# Designing a two-helix minibinder against an archaeal ABM domain

The target is an ABM domain-containing protein from Archaea, and the binder is a 74-residue minibinder.

Target sequence: MVYLLVKHKIKDYSKFKKAFLNNLDVVKDNGSQGGYIMRNSDDKNEVFVLLRWKDMDSFKKFSESKDTRLKSPKEGTVSNVEAWFFDDVEEF

Starting binder sequence: SMPTLEEIDEAYDKIEKDLKARLKKVEAAYAKSKSKKERRRLKKQIENLFIALIKAYAAQGEAREERLEYEAQQ

In silico complex, binder last:
């Protein structure tokens, strides 16, 4: 299982969420195991998306899709995208 | 002095192509690697290249949005 967290700096949450959900079928079709869209309660212009991938090959296939291209929803995103991969993820 | 959509996309297509070429080389090395230390090092390089792709796509999107706003006001 591969976990990827992406932080987006956004202008408009409703537009960001709508664009993300409109692309959700492509994310799932390329092997995503679900995730979370989360808004920073201290800064409403920061949105975190956590996605789970079956393995790195599944994420690679997604990254190579012309329809996804790993792009954040363009509407409502400003700049300062950051991303992290994680090892040793445990759920309690 | 703002670039056109075509100029933006052409510049980022070159960046994407370079990053994907580097990714293929590191992935090939990873597939051949037998050392636990070397595999961990190569895995980190693969992750960093995907992060670079994510950042490049975000930057391309921002540049395109800025250009579209400029065109809307002409």
């Amino acid at each position: 299982m591969v976990y990827l967290l992406v932080k987006h700096k956004i202008k408009d949450y409703s537009k960001f969420k709508k664009a993300f959900l409109n692309n959700l079928d492509v994310v799932k079709d390329n092997g995503s195991q679900g995730g979370y869209i989360m808004r920073n309660s201290d800064d409403k212009n920061e949105v975190f998306v956590l996605l789970r991938w079956k393995d790195m090959d599944s994420f690679k296939k997604f990254s190579e899709s012309k329809d996804t291209r790993l792009k954040s929803p363009k509407e409502g995103t400003v700049s300062n995208v950051e991303a992290w991969f994680f090892d040793d993820v445990e759920e309690f | 002095s703002m670039p056109t959509l075509e100029e933006i996309d052409e510049a980022y297509d070159k960046i994407e192509k370079d990053l994907k070429a580097r990714l293929k080389k590191v992935e090939a090395a990873y597939a051949k690697s037998k050392s636990k230390k070397e595999r961990r090092r190569l895995k980190k390089q693969i992750e960093n290249l995907f992060i670079a792709l994510i950042k490049a796509y975000a930057a391309q999107g921002e540049a395109r949005e800025e250009r579209l706003e400029y065109e809307a006001q002409q």

Every structure and outcome here is computed: a structure prediction model's interface score, not a laboratory assay, says whether a variant rises or falls.

The site combines a greasy patch with a charged rim. Target residues M56, F59, K60 and S63 lie on a helix, L4, A83 and F85 on strands, and S79 and V81 in a loop. The starting binder meets them with two helices. On its second helix, F50 sits against M56, F59, K60, S63 and F85, I51 covers A83 and F85, and I54 reaches L4 and L70. Around them, binder E27 pairs with target K60, K43 with D87, and E69 with K11. Each variant below is compared with the parent, the best design so far.

## E to D at position 47, R to W at position 64

This variant swaps E to D at position 47 and R to W at position 64, both on the second helix. It scores below the parent, which stays in place. In the parent, E47 lies against target F85, close to the like-charged D87, while R64 only grazes K74. D47 keeps F85, and W64 settles against K74, but binder Y57 loses its contact with L70. The contacts don't clearly explain the drop, and the two swaps can't be separated.

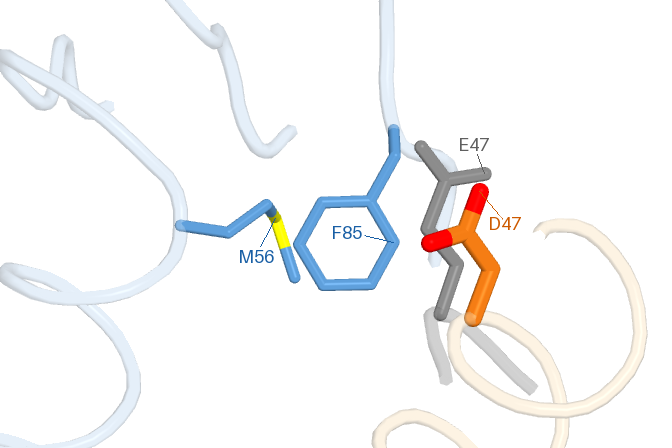
E to D at position 47, with the old side chain gray, the new one orange and target residues M56 and F85 blue. Here and below, any dashes link polar atoms that lie close in one sampled model; the text goes by what most predictions agree on, which may be fewer bonds.

## Q to Y at position 60, E to Y at position 62

Two tyrosines go in here, Q to Y at position 60 and E to Y at position 62. The pair is predicted to be tolerated, with a score about level with the parent's, so the parent is kept. Q60 has only a glancing contact with target K71, and Y60 has no lasting one. E62 rests on S79; Y62 covers V78 as well. That extra surface may be too modest to matter.

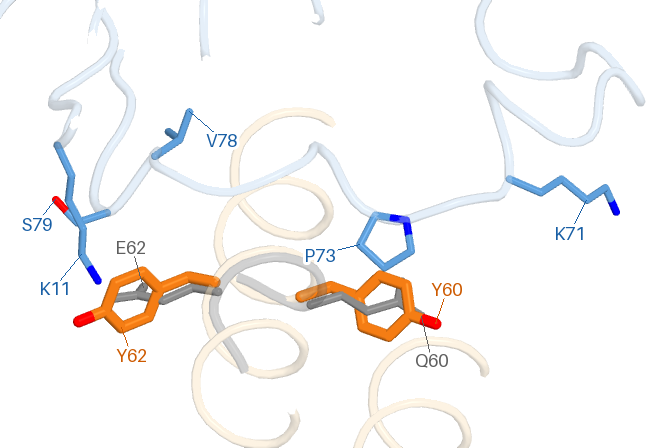
Q to Y at position 60 and E to Y at position 62, near target residues K11, K71, P73, V78 and S79.

## E to F at position 27, A to L at position 58, Q to L at position 60

This variant makes three positions greasier: E to F at 27, A to L at 58 and Q to L at 60. It is predicted to be strongly damaging, and the parent remains. In the parent, E27 forms a salt bridge with target K60, A58 touches V81, and Q60 skims K71. The model finds no placement of the variant it can trust, so its new contacts can't be read. Losing the acid opposite K60 may contribute, but the swaps were made together.

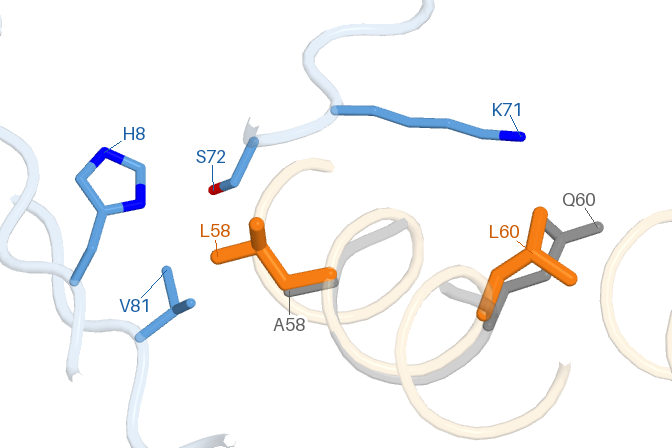
A to L at position 58 and Q to L at position 60, laid onto the earlier design's pose near target residues H8, K71, S72 and V81.

## K to R at position 20, A to Y at position 58

Here K becomes R at position 20, on the first helix, and A becomes Y at position 58, on the second. The variant is predicted to strengthen binding and becomes the new parent. K20 merely brushes target S63 and E64, whereas R20 hydrogen-bonds to S63, both side chain and backbone, and forms a salt bridge with E64. A58 touches only V81; Y58 adds a hydrogen bond to H8 and lies against H8, K74, T77 and V81. The E69 pairing with K11 is lost. Tyrosine's larger, partly polar ring plausibly suits this mixed surface, though neither swap is tested alone.

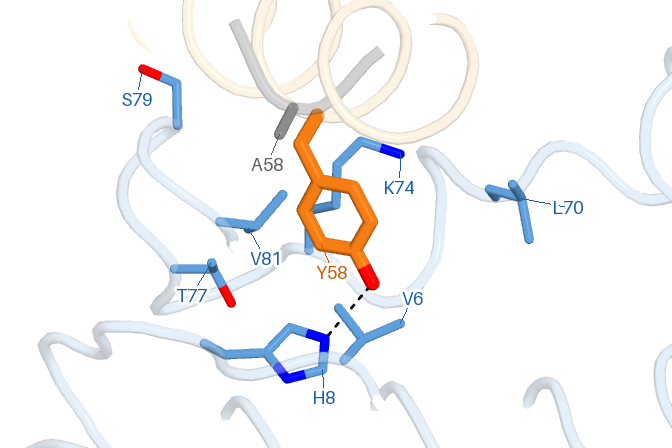
A to Y at position 58, among target residues V6, H8, L70, K74, T77, S79 and V81.

## I to L at position 54, K to F at position 55

The swaps are I to L at position 54 and K to F at position 55. Together they are predicted to diminish binding severely, and the parent stands. I54 sits against target L4 and F59, and K55 rests on V81. No reliable placement emerges for the variant, so the contacts can't say what fails. I to L is a mild change of shape, while K to F removes a charge and adds an aromatic ring, but the blame can't be divided.

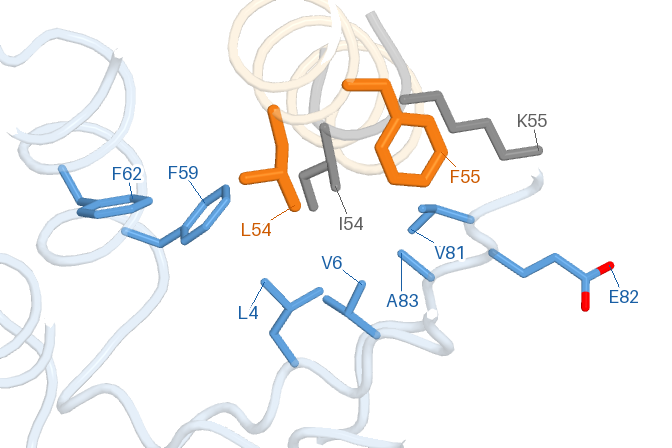
I to L at position 54 and K to F at position 55, near target residues L4, V6, F59, F62, V81, E82 and A83.

## E to R at position 62, E to Q at position 65, L to K at position 68

This variant changes E to R at position 62, E to Q at position 65 and L to K at position 68. It is a better predicted binder than its parent and takes over that role. E62 already touches V78 and S79 in the target loop; R62 extends along T77, V78, S79 and N80, with hydrogen bonds to N80 and the backbone of S79. E65 sits near the like-charged target E75, and Q65 removes that clash of charge. K68, like L68, makes no lasting contact in this model. The shift away from negative charge near E75 may help, but the credit is shared.

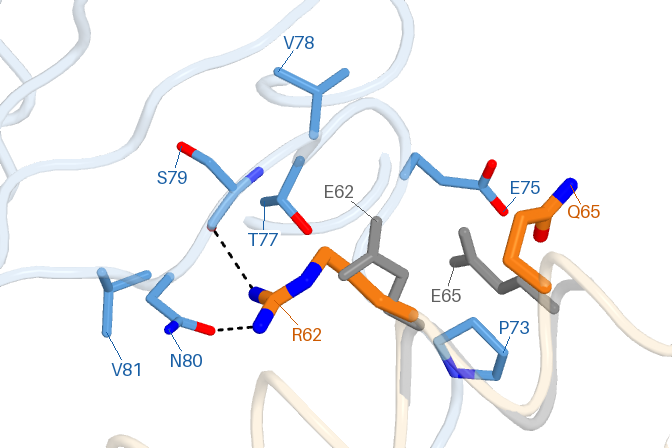
E to R at position 62 and E to Q at position 65, near target residues P73, E75, T77, V78, S79, N80 and V81.

## Y to K at position 30, Y to E at position 57

Two tyrosines leave, Y to K at position 30 and Y to E at position 57. The variant scores above the parent and replaces it. Position 30 touches nothing on the target before or after. Y57 lies over L70, K71 and K74 and hydrogen-bonds to the backbone of L70 and K71; E57 gives up most of that for a salt bridge with K74. Elsewhere, binder E16 now pairs with K66. An acid plausibly suits this lysine-rich edge, though a contribution from position 30 can't be excluded.

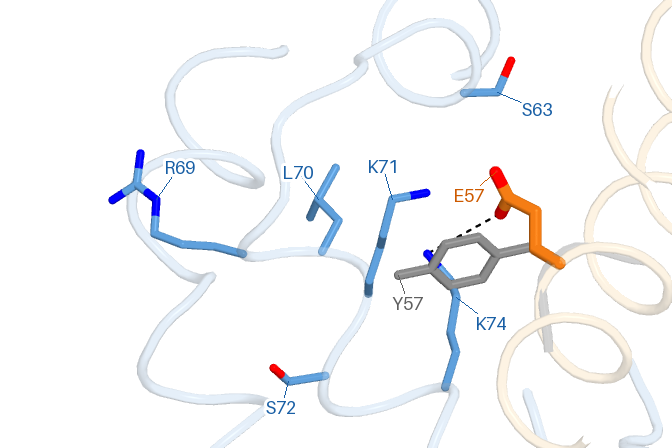
Y to E at position 57, near target residues S63, R69, L70, K71, S72 and K74.

## E to Y at position 57, R to E at position 62

This variant returns two positions to their starting residues, E to Y at 57 and R to E at 62. It is predicted to weaken binding, so the parent holds. E57 loses its salt bridge with target K74, and Y57 turns to T68, R69 and S72 instead. R62, which hydrogen-bonds to T77, N80 and the backbone of S79, gives way to an E62 that only grazes V78 and S79. New salt bridges from binder D13 and E16 to R69 don't make up the difference. The lost polar contacts are a likely reason, shared between the swaps.

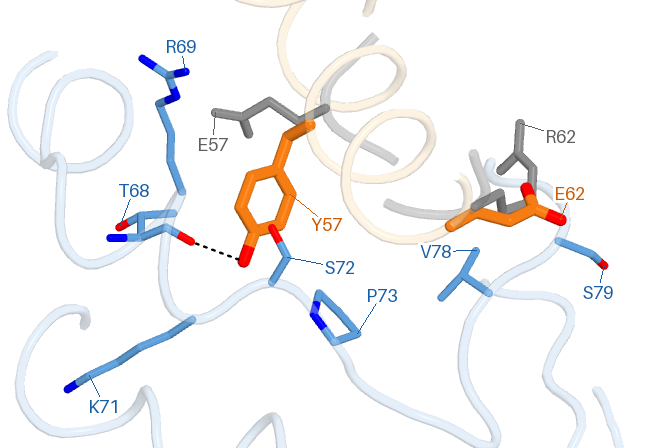
E to Y at position 57 and R to E at position 62, near target residues T68, R69, K71, S72, P73, V78 and S79.

## F to Q at position 50, R to H at position 62

Next come F to Q at position 50 and R to H at position 62. The result is a poorer predicted binder, and the parent is unchanged. Q50 still touches target M56, F59 and F85 but leaves K60. H62 keeps V78 and S79 and bonds to the backbone of T77, without R62's hold on N80. A polar amide is probably a weaker match than an aromatic ring for the greasy patch, though H62 may share the blame.

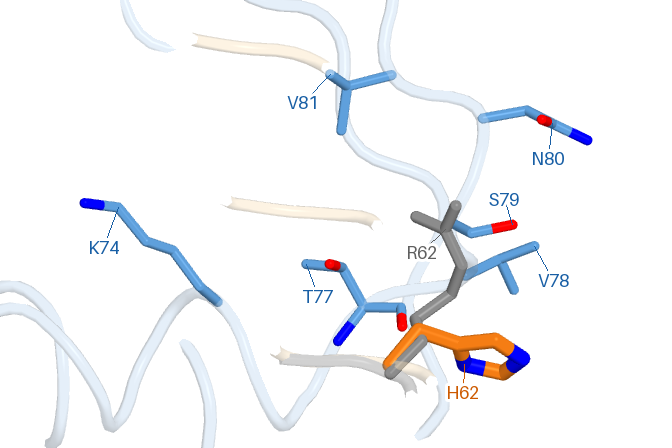
R to H at position 62, near target residues K74, T77, V78, S79, N80 and V81.

## E to K at position 27, R to N at position 62

The swaps here are E to K at position 27 and R to N at position 62. They are predicted to be very damaging, and the parent stays. E27 has its salt bridge with target K60; K27 finds D57 instead but sits close to K60 with the same charge. N62 keeps just a hydrogen bond to the backbone of V78. Repulsion at K60 is a reasonable suspect, alongside the shorter side chain at 62.

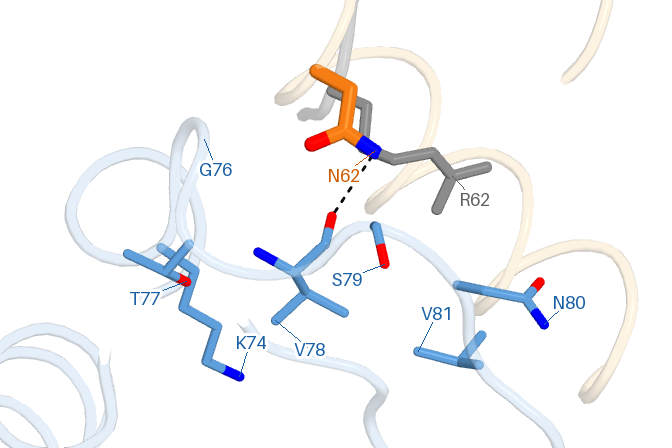
R to N at position 62, near target residues K74, G76, T77, V78, S79, N80 and V81.

## E to R at position 27, E to Y at position 57, R to E at position 62

This variant combines E to R at position 27, E to Y at position 57 and R to E at position 62. It scores below the parent, which is retained. R27 still lies against target K60 but pairs with D57. Y57 rests on S72 and K74 without a salt bridge, and E62 keeps only S79. The pairings of E16 with K66 and E69 with K11 also vanish. Since the swaps at 57 and 62 already lower the score without R27, the effect of R27 can't be read from this result.

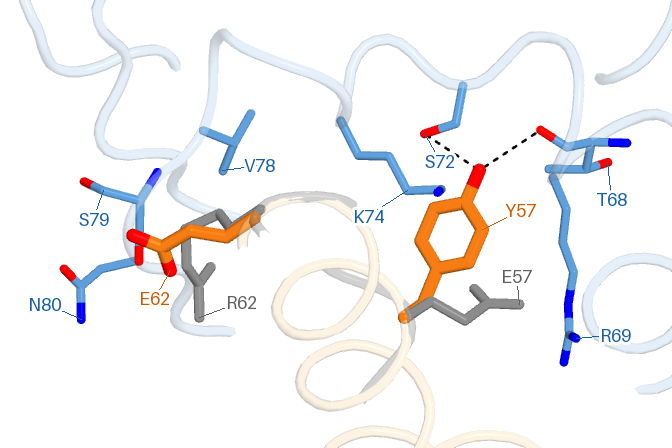
E to Y at position 57 and R to E at position 62, near target residues T68, R69, S72, K74, V78, S79 and N80.

## F to Y at position 50, E to Y at position 57, Y to S at position 58

Three swaps meet here: F to Y at position 50, E to Y at position 57 and Y to S at position 58. The set is predicted to be damaging, and the parent is kept. Y50 holds the same target residues as F50: M56, F59, K60 and F85. Y57 trades the K74 salt bridge for L70, K71 and the backbone of S63. S58 keeps V81 but loses H8, K74 and T77, probably because serine is too small to reach them. That loss is the most visible, but not an isolated cause.

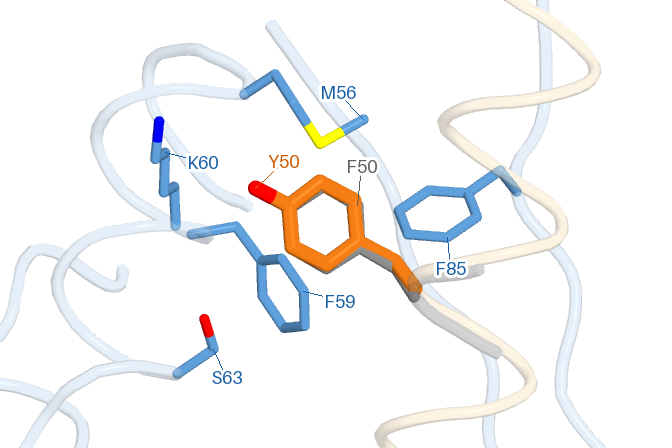
F to Y at position 50, near target residues M56, F59, K60, S63 and F85.

## R to H at position 20, F to L at position 50, E to N at position 57

This variant takes R to H at position 20, F to L at position 50 and E to N at position 57. It falls far below the parent, which remains. H20 still lies against target S63 and E64 but lacks R20's hydrogen bonds and salt bridge. L50 keeps M56, F59 and F85 and drops K60, while N57 swaps the K74 salt bridge for a hydrogen bond to the backbone of L70. Weakened charge pairing is a plausible theme, with no single swap isolated.

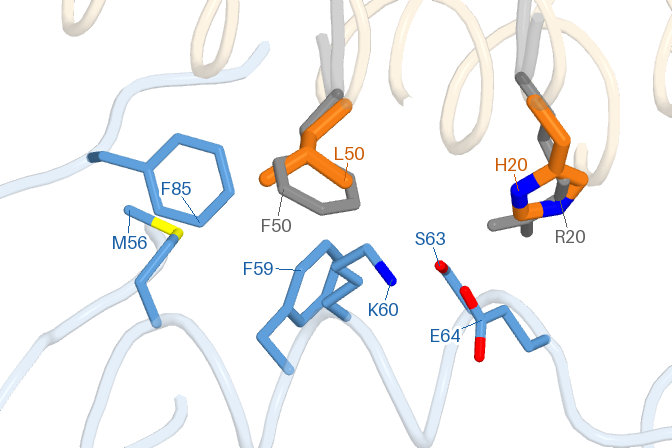
R to H at position 20 and F to L at position 50, near target residues M56, F59, K60, S63, E64 and F85.

## R to K at position 20, R to E at position 62

Here R becomes K at position 20 and E at position 62. The change is predicted to weaken binding greatly, and the parent stays. K20 keeps the positive charge yet has no lasting contact with target S63 or E64. E62 retains S79 alone. Lysine offers fewer hydrogen-bonding groups than arginine, which may explain the loss at 20, but the swap at 62 contributes an unknown share.

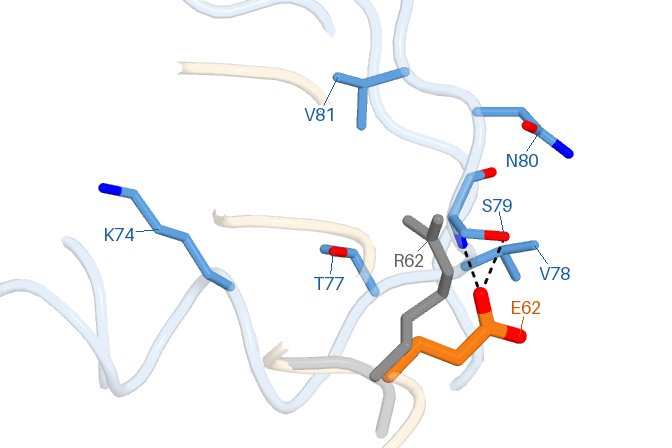
R to E at position 62, near target residues K74, T77, V78, S79, N80 and V81.

## I to W at position 51, R to T at position 62

The swaps are I to W at position 51 and R to T at position 62. This is a far poorer predicted binder, and the parent is kept. I51 lies against target A83 and F85, and R62 grips the loop from T77 to N80. The model can't place the variant reliably, so neither new side chain can be judged by its contacts. Tryptophan's bulk may not fit where isoleucine sits, but this is only a suspicion.

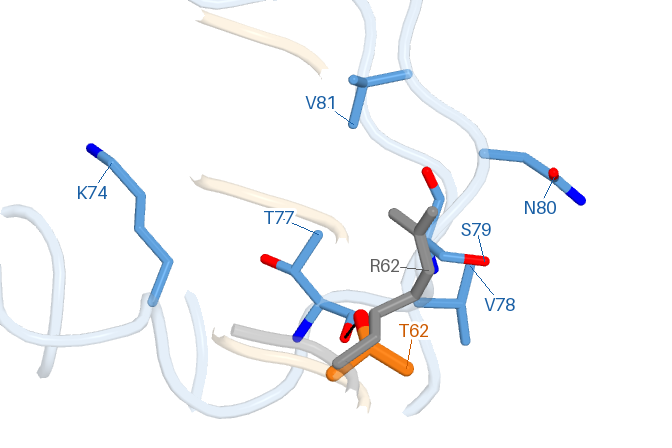
R to T at position 62, near target residues K74, T77, V78, S79, N80 and V81.

## R to E at position 20, E to M at position 27, R to N at position 62

This variant changes R to E at position 20, E to M at position 27 and R to N at position 62. It is predicted to be severely damaging, so the parent stands. The binder shifts on the target, and none of the new side chains has a lasting contact. The salt bridges of R20 with E64 and E27 with K60 are gone, as are those made by E16, E57 and E69. Reversing the charge opposite E64 is a likely contributor, among several.

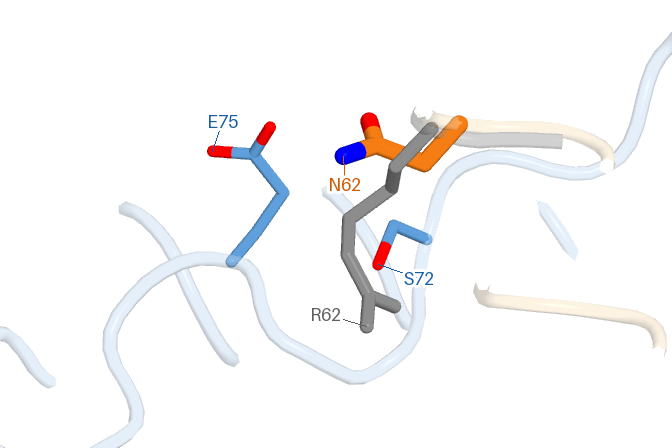
R to N at position 62, with the old binder laid onto the new pose near target residues S72 and E75.

## The best design

The best design is the variant that brought in K30 and E57, built on the earlier gains at positions 20, 58, 62, 65 and 68. It is predicted to be a far better binder than the starting design.

Final binder sequence: SMPTLEEIDEAYDKIEKDLRARLKKVEAAKAKSKSKKERRRLKKQIENLFIALIKAEYAQGRARQERKEYEAQQ

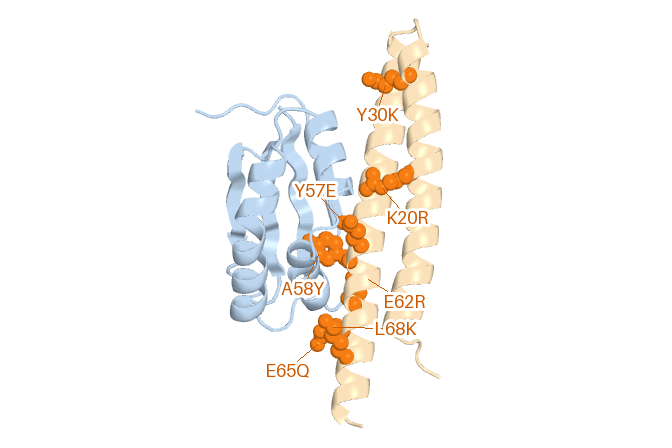
The whole final complex, with the target pale blue, the binder pale orange and the side chains that differ from the start shown as orange spheres.

## What this target wants from a binder

The predictions favor a greasy center held by matched charges. For the center, they favor F50 against target M56, F59, K60 and F85, with I51 on A83 and F85 and I54 on L4 and F59. Q, Y and L at 50, W at 51 and L at 54 all appear in losing variants, though always with other swaps.

Around the center, each charge should face its opposite. Arginine at 20 suits S63 and E64; K, H and E there all accompany large losses. An acid at 27 suits K60, and F, K, R and M all fall in losing company. Glutamate at 57 suits K74 better than Y or N, as far as combined swaps can show. K43 opposite D87 and E69 opposite K11 are worth keeping, and near E75 the gains came with less negative charge.

On the loop side, the predictions favor a large, partly polar tyrosine at 58, reaching H8, K74, T77 and V81, and a long arginine at 62 along T77 to N80. L and S at 58, and E, H, N and T at 62, appear only in variants that lose to their parents. What to avoid, then, is like charge near K60 or E64, short side chains facing the loop, and untested bulk in the center. Single swaps would show which of these preferences stands on its own.